Interviewer: The target is an ACT domain-containing protein from Tumebacillus: MTHALFICCSNPVQILGPVAMSLTQEGLSMDAMTISQREELAELHLSVTGDEDAVERFRKQLQDVRGVQLATNLSTDEQGWFISSQINEVYA

The starting binder is a nanobody, numbered sequentially along its chain: QVQLQESGGGLVQAGGSLRLSCVASGRISPRNLMVWFRQAPGKERKFVAAIRGGSTEYAESVKGRFTISRDNAKNTVHLQMNSLKPEDTAVYYCHSPDGRRMVSYWGKGTQVTVSS

A model of the two together, with the target as the first chain:
């Protein structure tokens, strides 16, 4: 199942290593990633395929990375961090 | 083709209140994440508050003083700012990430100035 992850951070270079390591450790497939930087805020959008519990562990790991201001799964409901409808790339 | 427009900024004395609004035009789901960020001169843009559905989250520096709320019928998000301090002086930006398009939408910002 595909999940849309959204991460805001101060310095994207600081978090790319942790992102790659956590994806590998959780056995997750990354389908796409975009990085946007503006005025000292970086935004990462990730499309990740894998087990729902593994994705939630991944999100929590990123939440604890130094420099991450917000890590959320835009596809999950209230029990994650915020309530969201499913991502519609596959379902729209 | 989502546009975000902030309003409600201004000059206020410390201890005062302001209410910011962000109106979204275009196709935004009422359940999309809506976020307020702020940026003081010479500093990085920082998270302030977020709302999605019935859930809210706040930066520690504003907990208890700021309240984010949403009027889905008007496609509007509000930030009620009470007990304002000079360190709250910043441009406040409305923001919404779109996970399907893997992009983010930003408003142009509204200035809040808190004098001592």
């Amino acid at each position: 199942m595909t999940h849309a992850l959204f991460i805001c951070c101060s310095n994207p270079v600081q978090i790319l290593g942790p992102v790659a390591m956590s994806l590998t450790q959780e056995g997750l497939s990354m389908d796409a990633m975009t990085i946007s930087q503006r005025e000292e805020l970086a935004e990462l959008h990730l499309s990740v395929t894998g087990d729902e519990d593994a994705v939630e562990r991944f999100r929590k790991q990123l939440q604890d990375v130094r420099g991450v201001q917000l890590a959320t799964n835009l596809s999950t409901d209230e029990q994650g961090w915020f309530i969201s409808s499913q991502i519609n790339e596959v379902y729209a | 083709q989502v546009q975000l427009q902030e309003s409600g900024g201004g000059l206020v004395q410390a201890g005062g209140s302001l209410r910011l609004s962000c109106v979204a035009s275009g196709r935004i789901s009422p359940r999309n994440l809506m976020v307020w960020f702020r940026q003081a001169p010479g500093k990085e843009r920082k998270f302030v508050a977020a709302i999605r559905g019935g859930s809210t989250e706040y930066a520690e520096s504003v907990k208890g003083r700021f309240t984010i709320s949403r009027d889905n019928a008007k496609n509007t998000v509000h930030l009620q700012m009470n007990s304002l301090k000079p360190e709250d002086t910043a441009v406040y930006y409305c923001h919404s990430p779109d996970g399907r398009r893997m992009v983010s939408y930003w408003g142009k910002g509204t200035q809040v100035t808190v004098s001592s």

Where do they meet?

Designer: Mostly along the target's strands. The binder's CDR3 lies against target F6, T34, E43 and H45, its framework covers target C8 and L41, and CDR1 and CDR2 reach toward target L74 and W81. Every structure and every effect on binding here is computed, not measured. Each mutant is built on, and compared with, the best design so far, called the reference.

Interviewer: Would A50L, in CDR2, bind better or worse than the reference?

Designer: Neither; it is predicted to be about the same. Alanine only grazes target W81, while leucine packs against target L70. The two leucines suit each other, but the pose shifts with no net benefit.

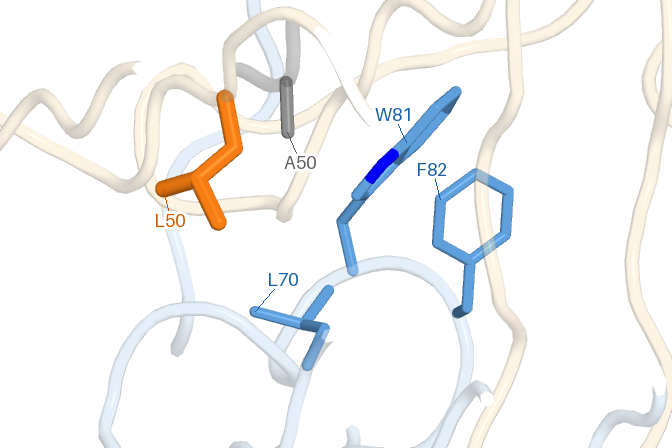
A50L near target L70, W81 and F82, with the old side chain gray, the new one orange and target residues blue. Each close-up shows one of several predicted models, with close polar atoms joined by dashes; the text goes by what most predictions agree on, which may be fewer bonds.

Interviewer: Is S55D with T56Y and Y58I, all in CDR2, a gain, a loss or neutral?

Designer: Neutral, in the prediction. Binder position 55 trades a faint touch on target E78 for packing against target W81, and the new tyrosine brushes that same ring. Position 58 makes no steady contact either way.

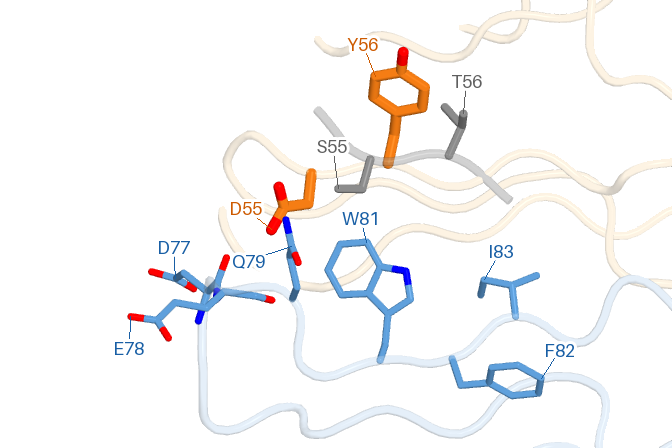
S55D and T56Y near target E78, W81 and F82.

Interviewer: In which direction does A50Q push binding?

Designer: Nowhere; predicted binding stays put. The polar glutamine only skims target L70 and T72. Binder G54 gains a backbone hydrogen bond to target E78, but binder E44 loses its bond to target S10 and binder R45 leaves target L41. These may cancel.

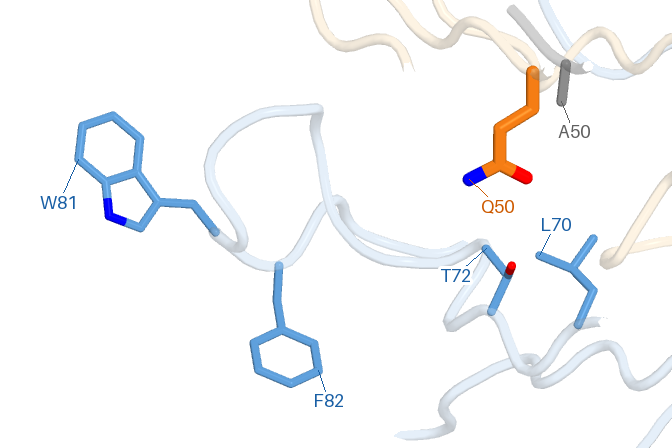
A50Q near target L70, T72 and W81.

Interviewer: How does S55N compare with the reference?

Designer: About level, as modelled. Serine hardly reaches target E78 and asparagine has no steady partner, so little is at stake in this polar swap.

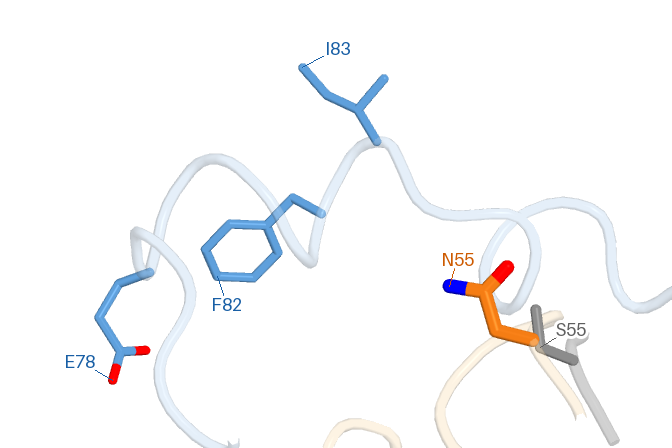
S55N near target E78, F82 and I83.

Interviewer: How would you label R31S and L33T in CDR1, with E57S in CDR2?

Designer: Computed as neutral. Binder position 31, previously free, now grazes target L74 and T76, and threonine keeps leucine's packing on target L74. Position 57 leaves target W81 and brushes L70. The pose shifts, costing binder E44 its bond to target S10, and binder R45 its salt bridge to target E39 and backbone bond to Q69. Those framework links seem dispensable here.

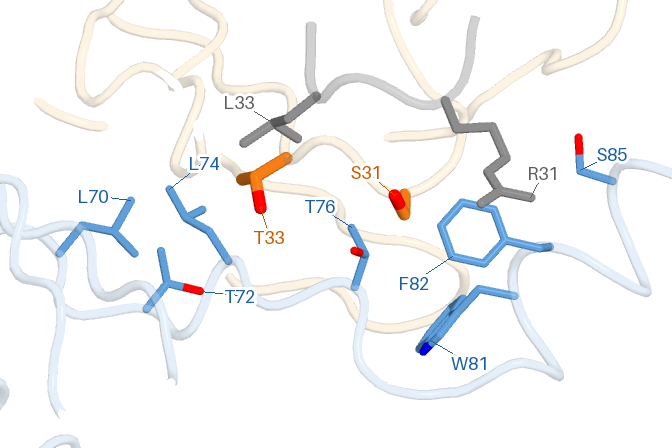
R31S and L33T near target T72, L74 and T76.

Interviewer: Which way does binding move with A50L, E57G and, in CDR3, H95I?

Designer: Upward in the prediction, so this becomes the reference. Binder L50 packs on target L70 and W81. Glycine gives up glutamate's contact with target W81, and binder S55 now rests there. Isoleucine loses histidine's packing on target F6 and hydrogen bond to E43, with no steady replacement. A50L alone was neutral, so the other edits or the combination presumably matter, but the contacts don't explain how.

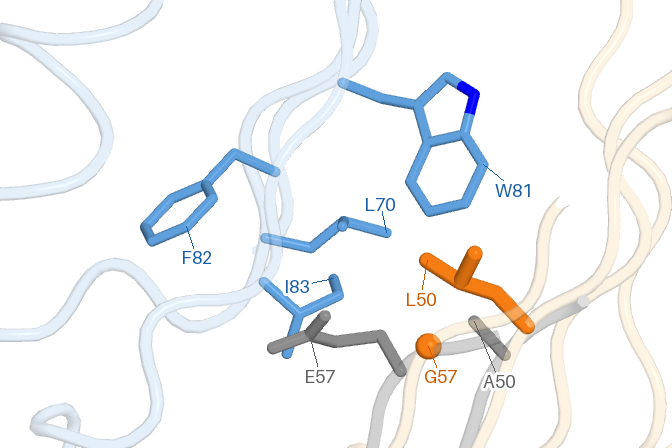
A50L and E57G near target L70, W81 and I83.

Interviewer: Would L50M and Y58L, with P97L in CDR3, bind better or worse?

Designer: Worse than the reference, by prediction. Methionine leaves target L70 and W81 for I83, while position 58 loses its faint touch on target I83. Leucine at 97 keeps target F6 but drops L74. Binder R52 also loses its bond to the target N73 backbone and its packing on T76, and binder R45 leaves target L41. Removing proline may loosen CDR3, though no edit is isolated.

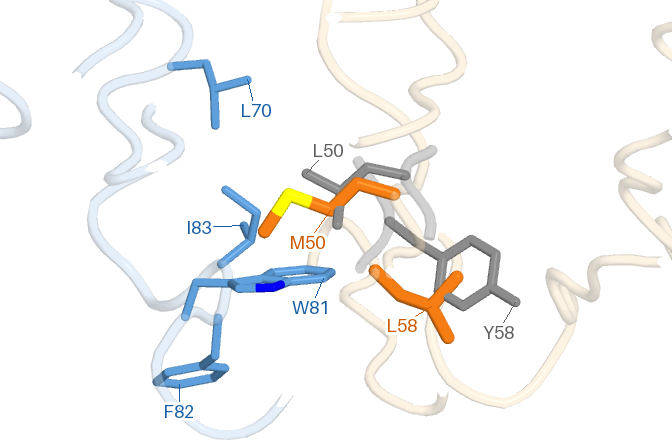
L50M and Y58L near target L70, W81 and I83.

Interviewer: Gain, loss or neutral for Y58I with the CDR3 edits M102H and S104W?

Designer: A large predicted loss, with no reliable bound structure. In the reference, binder Y58 only brushes target I83, but binder M102 packs against target A32, M33, T34, H45 and L46, and binder S104 hydrogen-bonds to target E43 and H45. Rigid rings may fit badly where a flexible chain and a small hydroxyl sit.

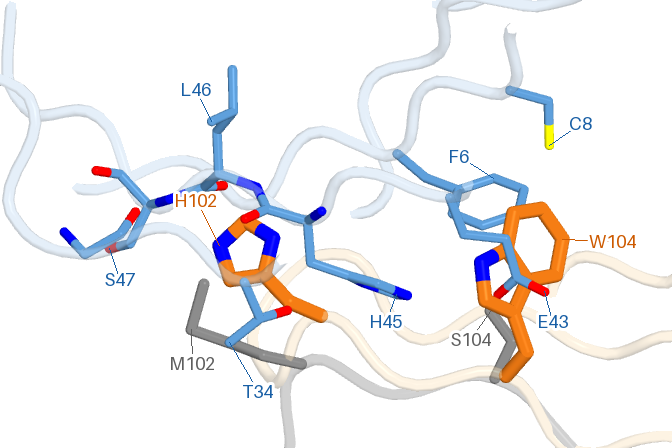
M102H and S104W overlaid on the reference pose, near target T34, E43 and H45.

Interviewer: Where do L50F, S55P and S104L take binding?

Designer: Steeply downward, as computed; the complex cannot be placed with confidence. Phenylalanine enlarges the side chain facing target L70 and W81, proline constrains the loop beside target W81, and leucine has no hydroxyl for target E43 and H45. Any of these could contribute.

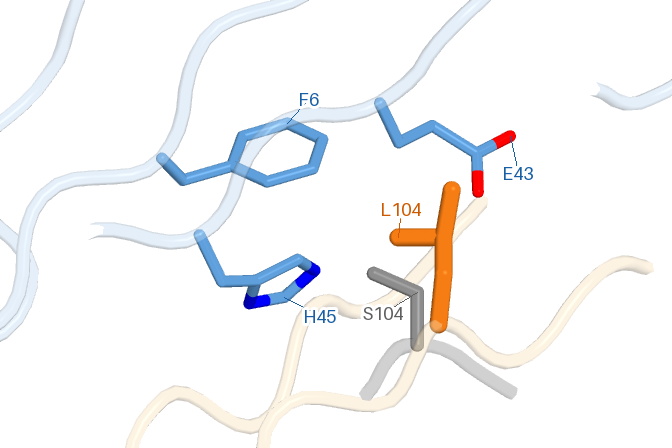
S104L near target F6, E43 and H45.

Interviewer: Is S55W with Y58W and S104K better or worse?

Designer: Predicted to be far worse, without a dependable pose. The tryptophans add bulk where the reference meets target W81 and grazes I83. Lysine might seem a match for target E43, but its length may not suit the space serine occupies. That is an inference, since the edits come together.

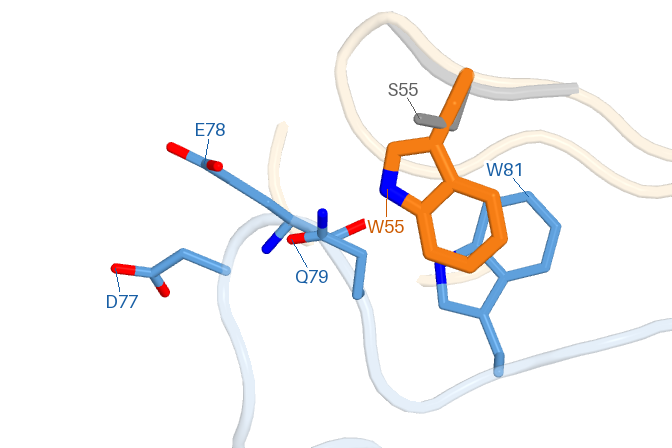
S55W overlaid on the reference pose, near target E78, Q79 and W81.

Interviewer: What label goes on R52I in CDR2, S55W, and V103S in CDR3?

Designer: A heavy loss in the model, with no trustworthy pose. Binder R52 hydrogen-bonds to the backbone of target N73, L74 and T76, which isoleucine's side chain cannot do. Tryptophan again replaces the small serine beside target W81. Binder V103 bonds to target H45 through its backbone, which serine could retain, although valine better favors an extended strand. The blame can't be divided.

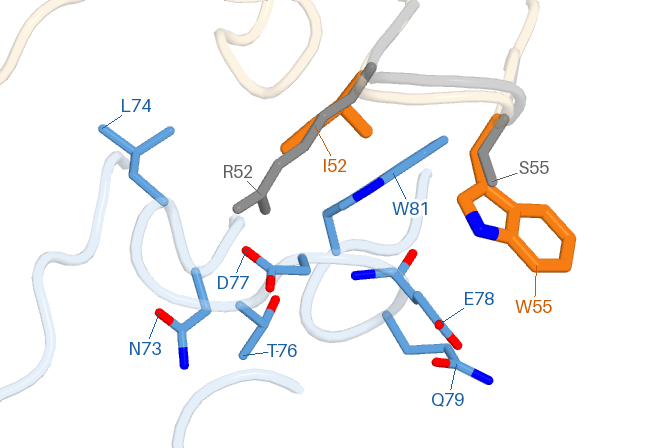
R52I and S55W overlaid on the reference pose, near target N73, L74, T76 and W81.

Interviewer: In which direction does S104T push binding?

Designer: Upward, by prediction, and it becomes the reference. Threonine keeps serine's hydrogen bonds to target E43 and H45 and adds packing on target F6 and E43. Binder I95 now meets target F6 too. This edit stands alone, so it earns the credit: its extra methyl probably fills a small gap while the hydroxyl keeps its partners.

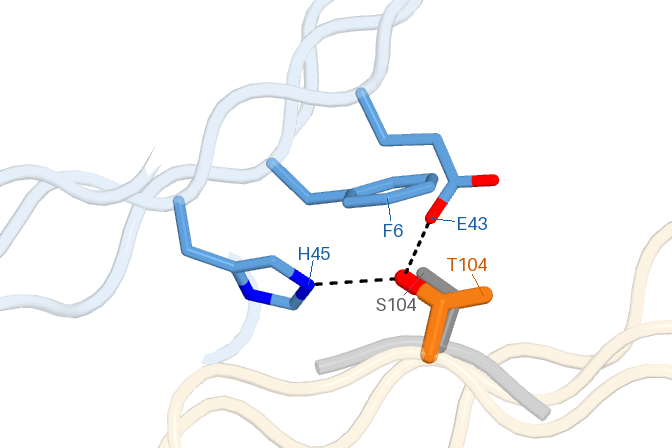
S104T near target F6, E43 and H45.

Interviewer: Would I95M, M102H and T104L together bind better or worse?

Designer: Far worse, according to the prediction, which finds no convincing pose. These edits alter binder I95's fit against target F6, replace the methionine lying over target A32 to T34, and remove the hydroxyl serving target E43 and H45. M102H and leucine at 104 each featured in an earlier collapse, which casts suspicion on both without isolating either.

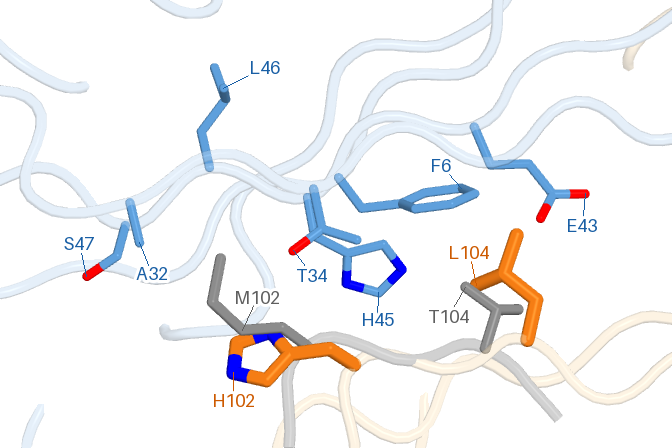
M102H and T104L near target F6, T34, E43 and H45.

Interviewer: Gain, loss or neutral for Y58I alone?

Designer: Neutral, as modelled. Neither side chain holds a steady contact with the target. This suggests that the earlier collapse involving Y58I came from its CDR3 companions.

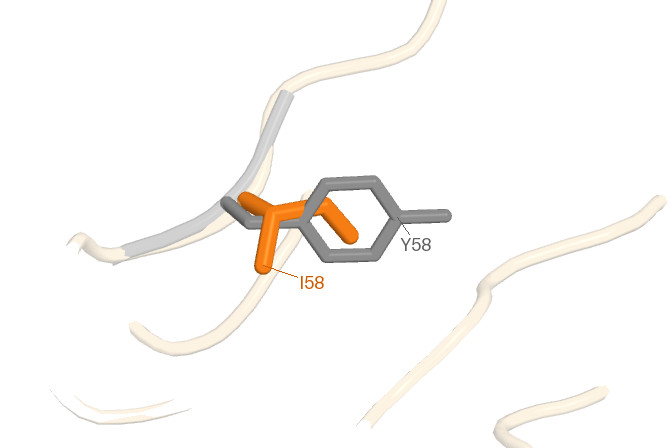
Y58I with the old binder overlaid on the new pose, and no target residue close enough to draw.

Interviewer: Which way do R52K, Y58F and M102E send binding?

Designer: Sharply downward in the prediction, with a shifted pose. Lysine keeps the charge but loses arginine's bonds to the target backbone, merely grazing target N73, L74 and E78. Position 58 stays out of contact. Glutamate at 102 hydrogen-bonds to target T34 and packs on H45, but gives up target A32, M33 and L46. Arginine's branched hydrogen-bonding tip and methionine's nonpolar reach are both plausibly missed.

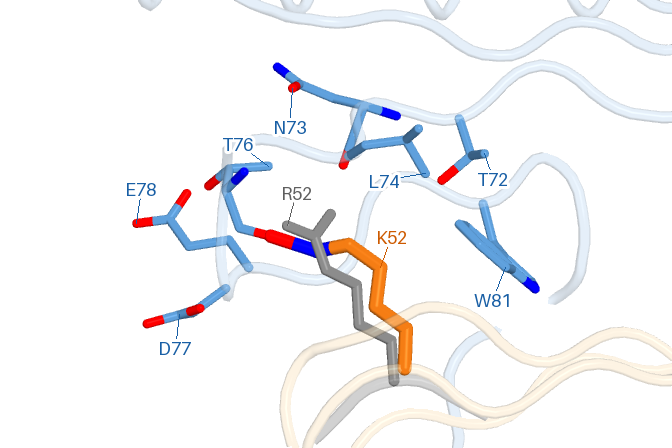
R52K near target N73, L74, T76 and E78.

Interviewer: How do L33R, L50K and R52Y compare with the reference?

Designer: Worse, as computed. Arginine at 33 trades packing on target T72 for a bond to the target N73 backbone and a salt bridge with D77, keeping L74. Lysine retains target L70 and bonds to T72. The pose shifts, and binder F47 gains target L70. But tyrosine at 52 only packs on target D77, abandoning arginine's backbone bonds. The new polar contacts apparently don't compensate.

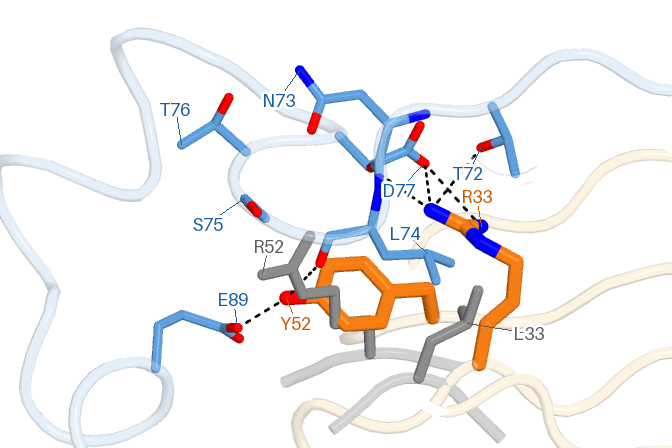
L33R and R52Y near target N73, L74 and D77.

Interviewer: How would you label L33N and Y58L, with D98H in CDR3?

Designer: Predicted neutral. Asparagine keeps target L74, drops T72 and hydrogen-bonds to E78. Position 58 remains free, and either residue at 98 only skims target H45 and L74. As the pose shifts, binder F47 packs on target L70 and binder R52 bonds to target T76. Position 33 seems to tolerate a modest polar side chain.

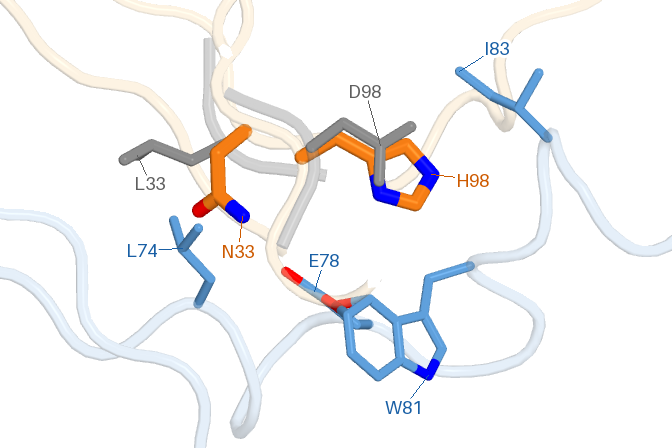
L33N and D98H with the old binder overlaid on the new pose, near target L74, E78 and W81.

Interviewer: In which direction do S55D, T56Y and Y58S push binding?

Designer: Upward in the prediction, making this the reference. None of these positions had a steady contact. Now the pose shifts, and binder D55 bonds to the target Q86 backbone and packs on target Q86 and I87. Binder S58 grazes target Y91, while binder Y56 stays free. Binder R31 bonds to the target Q79 backbone and packs on W81, and binder L50 gains target Y91. The smaller residue at 58 may make room for this arrangement. S55D and T56Y were neutral with Y58I, but on the starting design, so the cause stays uncertain.

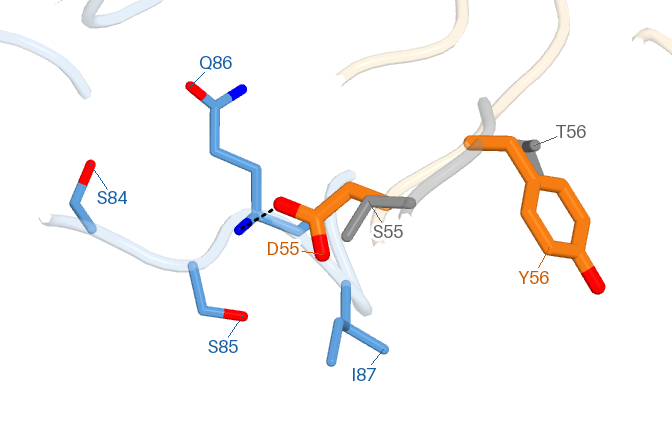
S55D and T56Y with the old binder overlaid on the new pose, near target S84, Q86 and I87.

Interviewer: Which design is best overall?

Designer: That one, carrying A50L, S55D, T56Y, E57G, Y58S, H95I and S104T. It is predicted to bind far better than the start, with a confidently modelled interface: QVQLQESGGGLVQAGGSLRLSCVASGRISPRNLMVWFRQAPGKERKFVALIRGGDYGSAESVKGRFTISRDNAKNTVHLQMNSLKPEDTAVYYCISPDGRRMVTYWGKGTQVTVSS

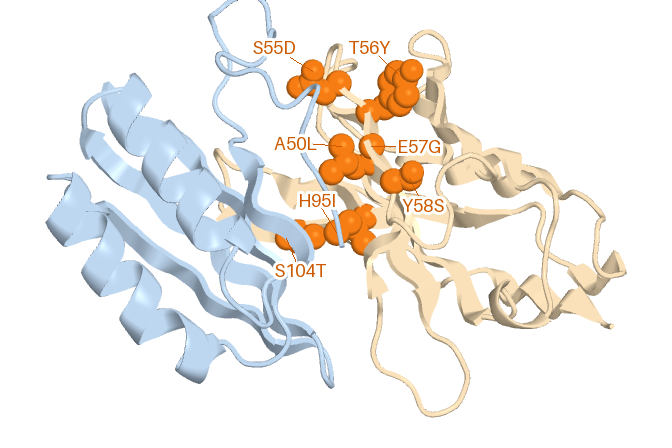
The final complex, with the target pale blue, the binder pale orange and side chains that differ from the start as orange spheres.

Interviewer: What does this target want from a binder?

Designer: The predictions favor a close-fitting CDR3. The clearest case is threonine at binder 104, with a hydroxyl for target E43 and H45 and a methyl near F6. Binder I95 and P97 also cover target F6, flexible nonpolar M102 spreads over target A32 to T34, and the V103 backbone bonds to target H45. In the framework, binder F37 and W106 cover target L41, while the R45 and F47 backbones hold target Q69.

In CDR2, they favor leucine at 50 against target L70 and Y91, and arginine at 52, which finally bonds to target T72, N73, S84 and Q86. Aspartate at 55 serves the target Q86 backbone, accompanied by small residues at 57 and 58.

They disfavor replacing binder R52 or M102, large side chains at 104, and tryptophan or proline at 55, though each of those warnings comes from combined edits.